Biochemist: The target is an HNH homing endonuclease from Zindervirus: MELWLPVKGYEGRYSVSNRGVVVSHLTGKQLTQSCNTFGYKQVSLHKDGKQVSKTVHRLVAEVFIPNHNSLPFVNHKDEDKTNNDVSNLEWCTCQYNTEYSCAKEFTFISPEGKVVDVFNLSSFCKANKLDKAAMQKVSAGLRKSHKGWKSTT

The starting design is a 69-residue minibinder: MSPRERAEQRAREMRAAGVEPEQVRNFVGIDLSAIELGILTPEEQRSLLRNANRIIRRTRRERARRARQ

Structure prediction before any mutation:
């Protein structure tokens, strides 16, 4: 069964289905999907007189797949970038098509004592309400902790 | 009338007006998903209804214009 959710930040204007279809509420028609230079399907969204291109796989994952760990990428499990069914998508720490080398930037010990690998410090700090500069100092050994977060070293 | 029955009635009205099948399926799917999952506010749901009615009126006008030519 096809399910529809509002596109994040465009509630009332666009919806996206669990099969990767994007529809305008104004027209009821599917938006044209193009491929970017990396082979990902994208659509053009309009809001407040501005046009922004968004990749379809991320639109689907953002509304249908929880991302509690603030992972930066969305992976196509079958390696077909045109298959944006939610069952084919997952949040991940790197792109499996090997277009980018995915290396952790930092490792921390959480306030609860768990080892946490960080692949994008800015996104991590935003999601956990942490100060990026403070966390950089913790990782460098210049500061013992920040809000209970510590360096592994 | 249940929210599902109302959505089905709207779909029949759109088809009767000559709205394209894809557009009808999209509006019904969005409407039913919003009802079943409780995702849209009542105001947002009313906005979807207004858009559907506008498309019905536009489609009827276009058909009437072509019938005279």
């Amino acid at each position: 069964m096809e399910l529809w959710l509002p596109v994040k930040g465009y509630e009332g204007r666009y919806s996206v289905s669990n099969r990767g279809v994007v529809v305008s509420h104004l027209t009821g028609k599917q938006l044209t999907q193009s491929c970017n230079t990396f082979g990902y399907k994208q659509v053009s969204l309009h809001k407040d007189g501005k046009q922004v291109s968004k990749t379809v796989h991320r639109l689907v994952a953002e509304v249908f797949i929880p991302n509690h760990n603030s992972l930066p990428f969305v992976n196509h499990k079958d390696e077909d970038k045109t298959n944006n069914d939610v069952s084919n998508l997952e949040w991940c720490t790197c792109q499996y098509n090997t277009e980018y080398s995915c290396a952790k930037e930092f490792t921390f010990i959480s306030p609860e004592g768990k080892v946490v690998d960080v692949f994008n410090l800015s996104s991590f700090c935003k999601a956990n309400k942490l100060d990026k500069a403070a966390m950089q100092k913790v990782s460098a050994g210049l500061r013992k902790s920040h809000k209970g977060w510590k360096s592994t070293t | 009338m249940s929210p599902r029955e109302r959505a089905e009635q709207r779909a029949r009205e759109m088809r009767a007006a000559g709205v394209e099948p894809e557009q009808v399926r999209n509006f019904v799917g969005i409407d039913l998903s919003a009802i079943e999952l409780g995702i849209l506010t009542p105001e947002e749901q009313r906005s979807l209804l207004r858009n559907a009615n506008r498309i019905i009126r536009r489609t009827r006008r276009e058909r009437a214009r072509r019938a005279r030519q």

Where do they meet?

Structural biologist: Every structure and outcome here is computed, with no experimental confirmation. The binder's second and third helices and their connecting loop cover target strand residues Trp4, Leu5, Pro6, Ser15 and Val23, plus the target loop from His25 to Lys29. Binder Gln23, Asn26, Ser33, Asn51 and Arg54 make hydrogen bonds to the target's backbone. The starting design is our first running best.

Biochemist: Binder Leu37, in helix 2, only grazes target Leu5. Is the p.Leu37Glu mutant predicted to be the better binder?

Structural biologist: No, it is predicted comparable, so leucine stays. Glutamate also just grazes Leu5. Elsewhere, binder Gln23, Ile30 and Leu40 gain contact with target Gly28, His25 and Glu11, respectively. Position 37 is probably exposed enough to tolerate a charge.

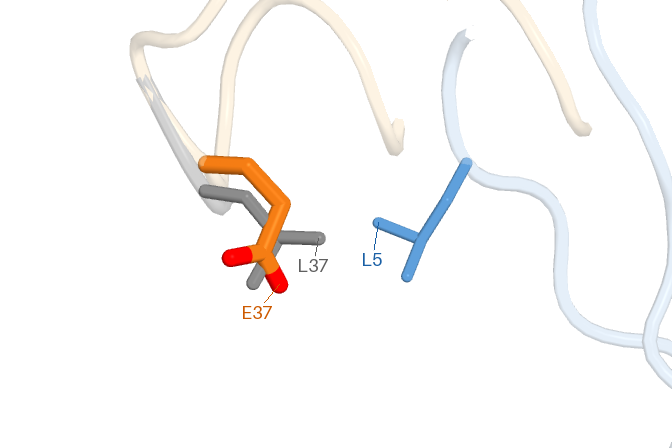
The p.Leu37Glu swap beside target Leu5, with the old side chain gray, the new one orange and the target blue. Each close-up shows one of several predicted models, with close polar atoms joined by dashes; the text goes by what most predictions agree on, which may be fewer bonds.

Biochemist: Binder Ile39, in the connecting loop, rests against target Leu5 and Pro6. Does p.Ile39Thr make a better or a worse binder?

Structural biologist: A far worse one, by prediction. The mutant cannot be placed reliably on the target, so its contacts are unknown. Threonine is smaller and more polar, and probably covers this hydrophobic patch poorly.

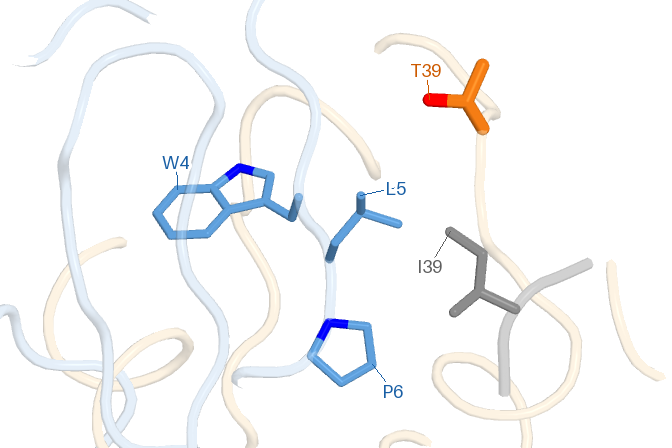
The p.Ile39Thr swap with target Trp4, Leu5 and Pro6.

Biochemist: In binder helix 2, Glu22 skims target Gly28 and Gln30, while Ile30 sits against target Trp4, Ser15 and Val23. Are p.Glu22Lys and p.Ile30Arg together a gain or a loss?

Structural biologist: A large predicted loss, with no dependable binding arrangement. I suspect the arginine, since burying a charge against tryptophan and valine is costly, but this mutant doesn't separate the swaps.

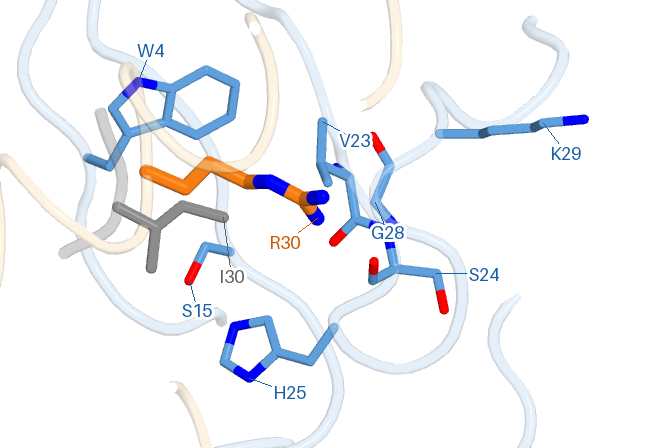
The p.Ile30Arg swap with target residues including Trp4, Ser15 and Val23.

Biochemist: Binder Gln23, in helix 2, hydrogen-bonds to the backbone of target Thr27 and leans on target Lys29. Can p.Gln23Arg out-bind the running best?

Structural biologist: No, it is predicted to fall far short, and its placement is uncertain. Arginine would bring positive charge near Lys29, which this design may be unable to accommodate.

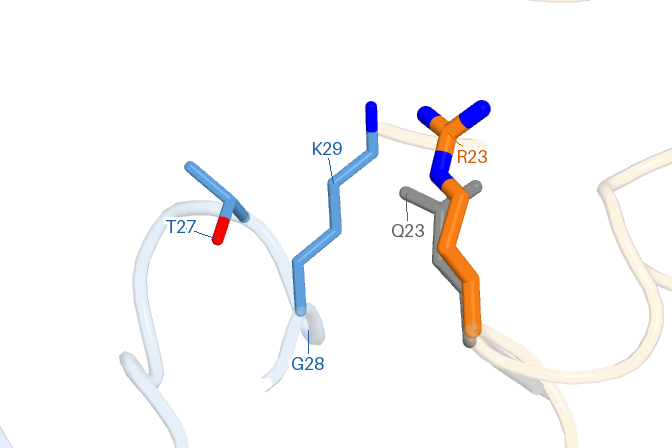
The p.Gln23Arg swap with target Thr27, Gly28 and Lys29.

Biochemist: Take that same glutamine, beside target Thr27 and Lys29. Is p.Gln23Glu predicted to be the better binder?

Structural biologist: No, it is predicted worse, again without a trustworthy pose. Glutamate ought to suit a nearby lysine, so charge alone cannot explain both results. It lacks glutamine's amide hydrogen-bond donor, which the target backbone may need.

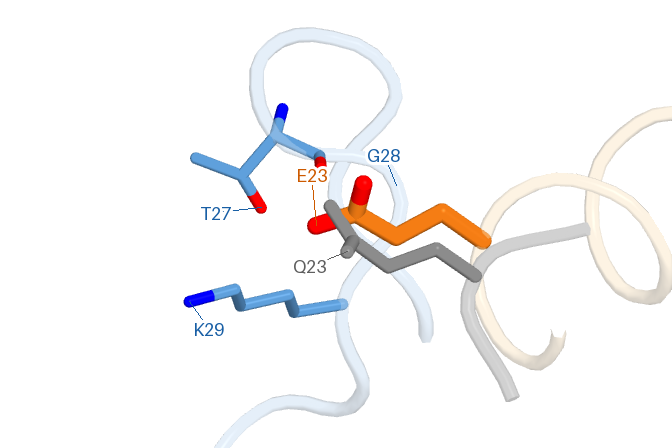
The p.Gln23Glu swap with target Thr27, Gly28 and Lys29.

Biochemist: Back to binder Ile39, on target Leu5 and Pro6. Does p.Ile39Tyr make the binder better or worse?

Structural biologist: Better, as modelled, and this becomes the running best. Tyrosine keeps both contacts, while binder Glu44 now meets target Gly12 and binder Asn51 meets target Leu26. Aromatic rings pair well with proline, and a broader nonpolar face would explain why tyrosine helps where threonine hurts.

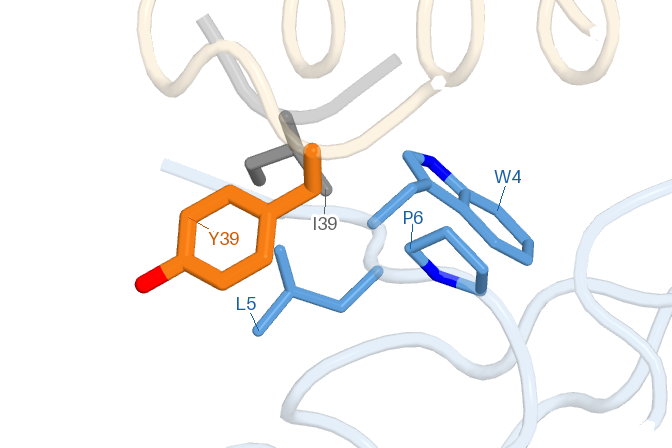
The p.Ile39Tyr swap with target Trp4, Leu5 and Pro6.

Biochemist: Binder Ile55, in helix 3, lies against target Thr27. Can p.Ile55Leu out-bind the running best?

Structural biologist: No, the prediction is a tie, and isoleucine stays. Leucine only brushes Thr27, suggesting that a close fit here contributes little.

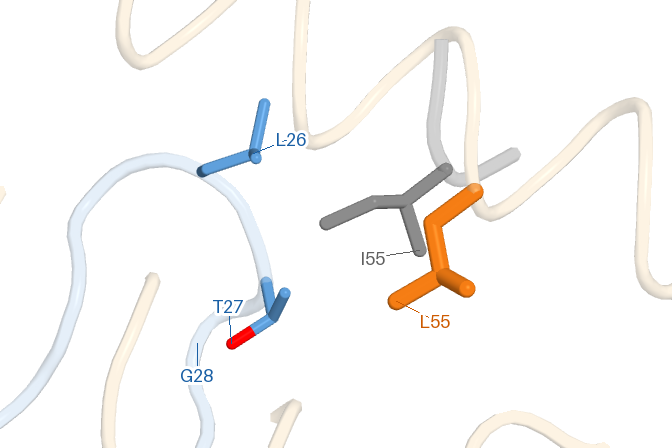
The p.Ile55Leu swap with target Leu26, Thr27 and Gly28.

Biochemist: Its neighbour, binder Arg54, lies along target Leu26 and hydrogen-bonds to that residue's backbone. Is p.Arg54Tyr predicted to bind better?

Structural biologist: No, it is predicted worse. Tyrosine still touches Leu26 but loses the hydrogen bond. Contacts also shift elsewhere: binder Phe27 trades target Thr27 for His25, for example, and binder Ile30 leaves target Val23. The cost may come from the missing bond, from fitting in a rigid ring, or both.

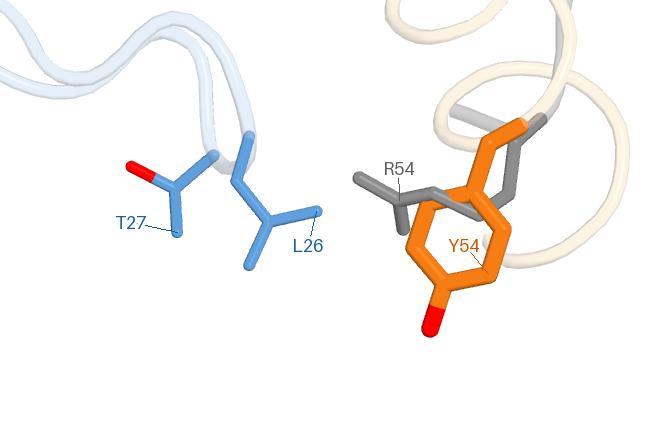
The p.Arg54Tyr swap with target Leu26 and Thr27.

Biochemist: In helix 2, binder Ile30 covers target Trp4, Ser15 and Val23, and binder Glu36 scarcely reaches target Met1. Is p.Ile30Arg with p.Glu36Asp a gain or a loss?

Structural biologist: A large computed loss, with no reliable placement. Both mutants carrying Arg30 fare badly, and the accompanying swap here is conservative. That strengthens the case against arginine on this largely nonpolar patch, though neither mutant isolates it.

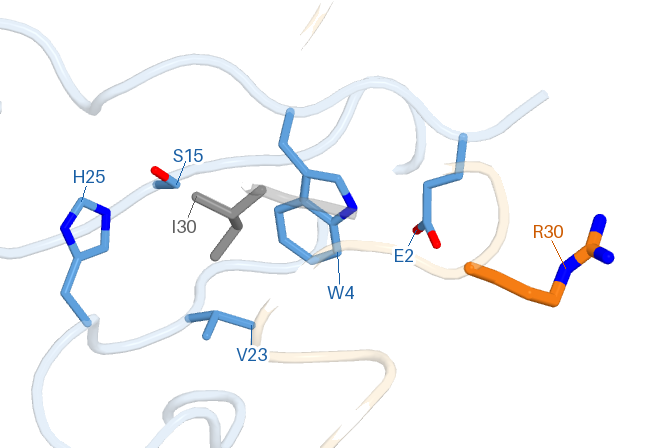
The p.Ile30Arg swap with target Glu2, Trp4, Ser15, Val23 and His25.

Biochemist: Binder Asn26, in helix 2, touches target Val23 and hydrogen-bonds to the backbone of Gly28. Binder Glu44, in helix 3, touches target Glu11 and Gly12. Do p.Asn26Phe and p.Glu44Tyr make a better or a worse binder?

Structural biologist: A far better one, by prediction, and both join Tyr39 in the running best. Phe26 gives up the hydrogen bond but spreads across target Trp4, Val21, Val23 and Gln30. Tyr44 settles against target Pro6 and His25. Neighbours adjust, with binder Phe27 and Ile30 reaching His25 as binder Leu48 eases away from it. Burying more nonpolar surface probably helps, as might removing an acid beside target Glu11, but neither swap can be credited alone.

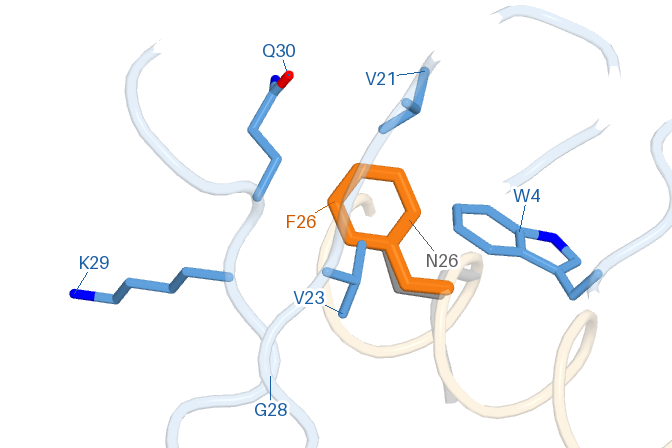
The p.Asn26Phe swap with target residues including Trp4, Val21, Val23 and Gln30.

Biochemist: Binder Gly29, in helix 2, hardly meets target Trp4, and binder Leu48, in helix 3, now just skims target His25. Is p.Gly29Gln with p.Leu48Ala a gain or a loss?

Structural biologist: A large predicted loss. Gln29 only brushes target Glu2 and Trp4, and Ala48 has no consistent contact with the target. Binder Asn51 gains a hydrogen bond to target His25, but binder Gln23, Phe26 and Ile30 lose their packing against target Lys29, Val21 and His25, respectively. Either added bulk at 29 or lost bulk at 48 could unsettle the fit.

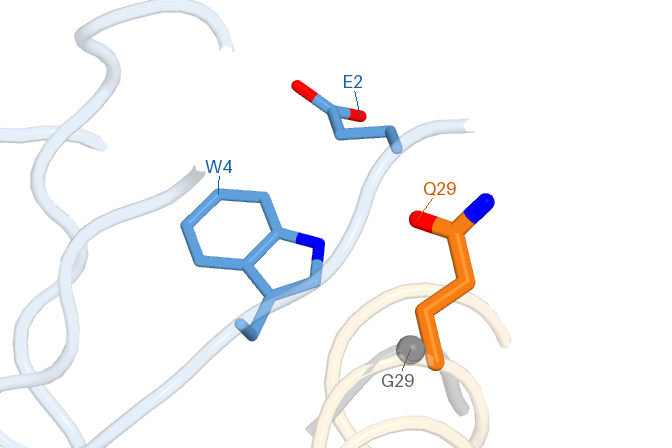
The p.Gly29Gln swap with target Glu2 and Trp4.

Biochemist: Then consider binder Leu48 alone, with its light touch on target His25. Can p.Leu48Ala out-bind the running best?

Structural biologist: No, it is predicted to fall far short. Alanine makes no lasting target contact, binder Phe27 and Tyr44 both lose His25, and binder Ile55 loses target Leu26. Leucine probably supports the neighbouring side chains or the packing between helices. This swap is enough to cause a large loss, so the paired mutant tells us little about Gln29.

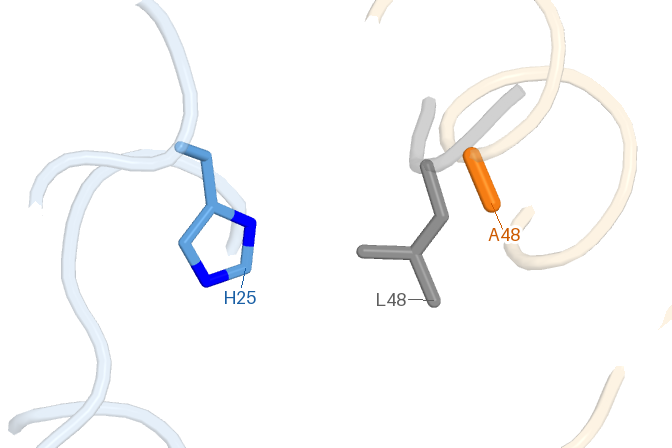
The p.Leu48Ala swap with target His25.

Biochemist: Binder Asp31, in helix 2, has no persistent contact with the target. Is p.Asp31Ser predicted to be the better binder?

Structural biologist: Yes, it is predicted better, and Ser31 enters the running best. Serine doesn't engage the target either. Binder Ile30 regains target Val23 and binder Leu48 regains target His25, while binder Phe27 and Ile30 leave His25, and Phe27 also leaves target Gly28. Removing the charge may let the helices settle differently, but direct contacts don't explain the gain.

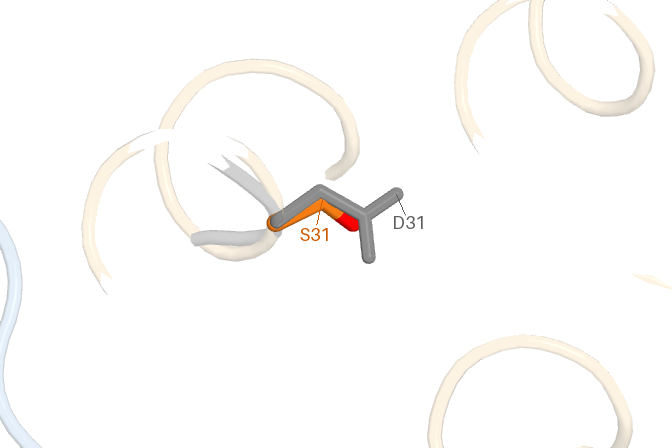
The p.Asp31Ser swap, with no target residue close enough to be drawn.

Biochemist: Binder Gly29 still just grazes target Trp4. Does p.Gly29Pro make the binder better or worse?

Structural biologist: Worse, as modelled. Proline lightly touches target Glu2 and Trp4, and the other contacts hold, so they offer no explanation. The likely cost is within helix 2, since proline lacks the backbone amide hydrogen needed for helical hydrogen bonding.

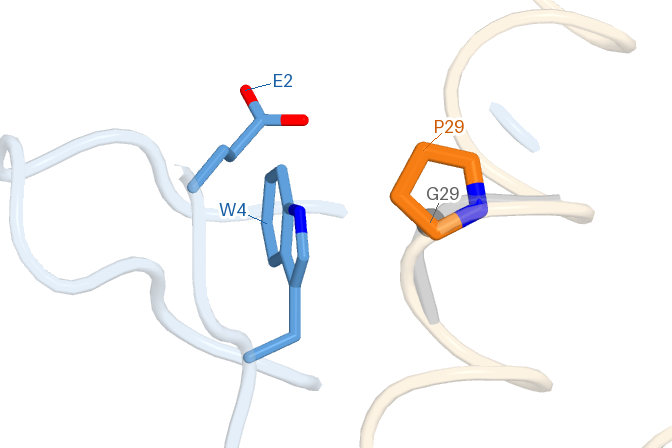
The p.Gly29Pro swap with target Glu2 and Trp4.

Biochemist: Binder Gln23 now lies against target Gly28 and Lys29, still bonded to the Thr27 backbone. In this background, is p.Gln23Arg a gain or a loss?

Structural biologist: Seemingly neither: the prediction is a wash, and glutamine stays. Arginine, also a hydrogen-bond donor, keeps the bond and both contacts despite the nearby positive charge of Lys29. The same swap is very damaging in the starting design, so the remodelled interface probably has enough support elsewhere to tolerate it.

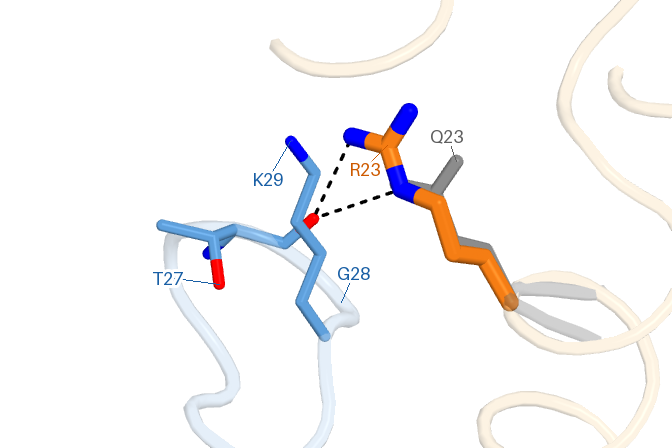
The p.Gln23Arg swap beside target Thr27, Gly28 and Lys29.

Biochemist: Binder Ile30 again covers target Trp4, Ser15 and Val23. Can p.Ile30Val out-bind the running best?

Structural biologist: No, it ties in the prediction, so isoleucine remains. Valine keeps Trp4 but loses Ser15 and Val23, while binder Asn51 picks up target Leu26. Nonpolar contact with the tryptophan may be what matters most here.

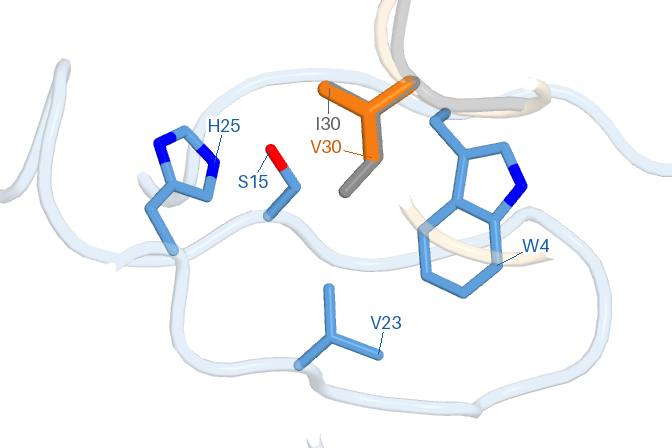
The p.Ile30Val swap with target Trp4, Ser15, Val23 and His25.

Biochemist: Binder Arg54 still rests on target Leu26, now without the backbone hydrogen bond. Is p.Arg54Leu predicted to bind better?

Structural biologist: No, it is predicted comparable, and arginine stays. Leucine only skims target Leu26, which binder Asn51 now contacts. Unlike the tyrosine swap, this one has no hydrogen bond to lose and no ring to accommodate, and either difference could explain its milder effect.

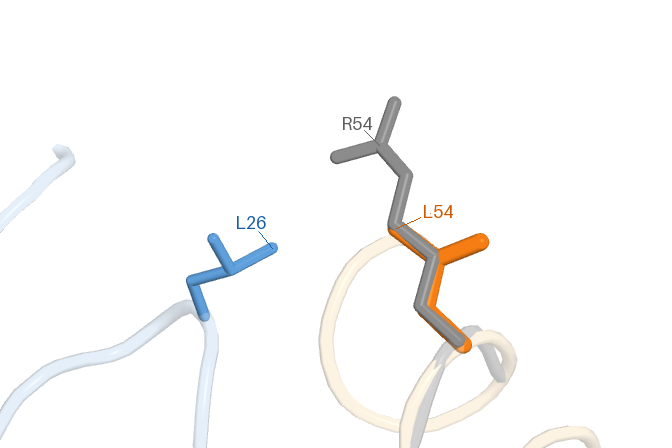
The p.Arg54Leu swap with target Leu26.

Biochemist: Which design is best overall?

Structural biologist: The one carrying p.Asn26Phe, p.Asp31Ser, p.Ile39Tyr and p.Glu44Tyr. It is predicted to bind far better than the start, with a confidently modelled interface. Its sequence is: MSPRERAEQRAREMRAAGVEPEQVRFFVGISLSAIELGYLTPEYQRSLLRNANRIIRRTRRERARRARQ

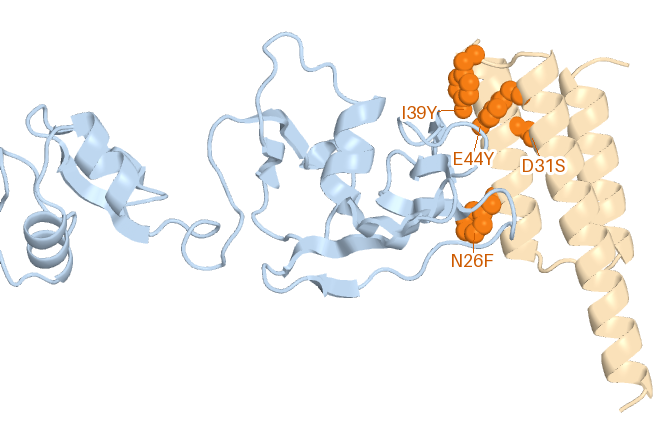
The whole final complex, with the target pale blue, the binder pale orange and the side chains that differ from the start as orange spheres.

Biochemist: So what does this target want from a binder?

Structural biologist: The predictions favor broad nonpolar cover of its strands. Binder position 39 suits an aromatic ring over target Leu5 and Pro6, and in the final design Tyr39 also hydrogen-bonds to the backbone of target Trp4, as does binder Ser33. Binder Phe26 and Tyr44 are favored as a pair, the first over target Trp4, Val21 and Val23, the second against target His25. Binder position 30 suits a branched hydrophobic residue, isoleucine or valine, on Trp4.

Along the target loop, they favor a hydrogen-bond donor at binder position 23, with glutamine the safer choice across backgrounds, and leucine's bulk at 48, even when its direct contact looks slight. Away from the target, serine is preferred to aspartate at 31. The binder's margins are more forgiving, accepting glutamate at 37 and leucine at 54 or 55 without predicted gain.

They argue against threonine at binder position 39, glutamate at 23, alanine at 48, tyrosine at 54, proline within the helix at 29 and, probably, arginine at 30.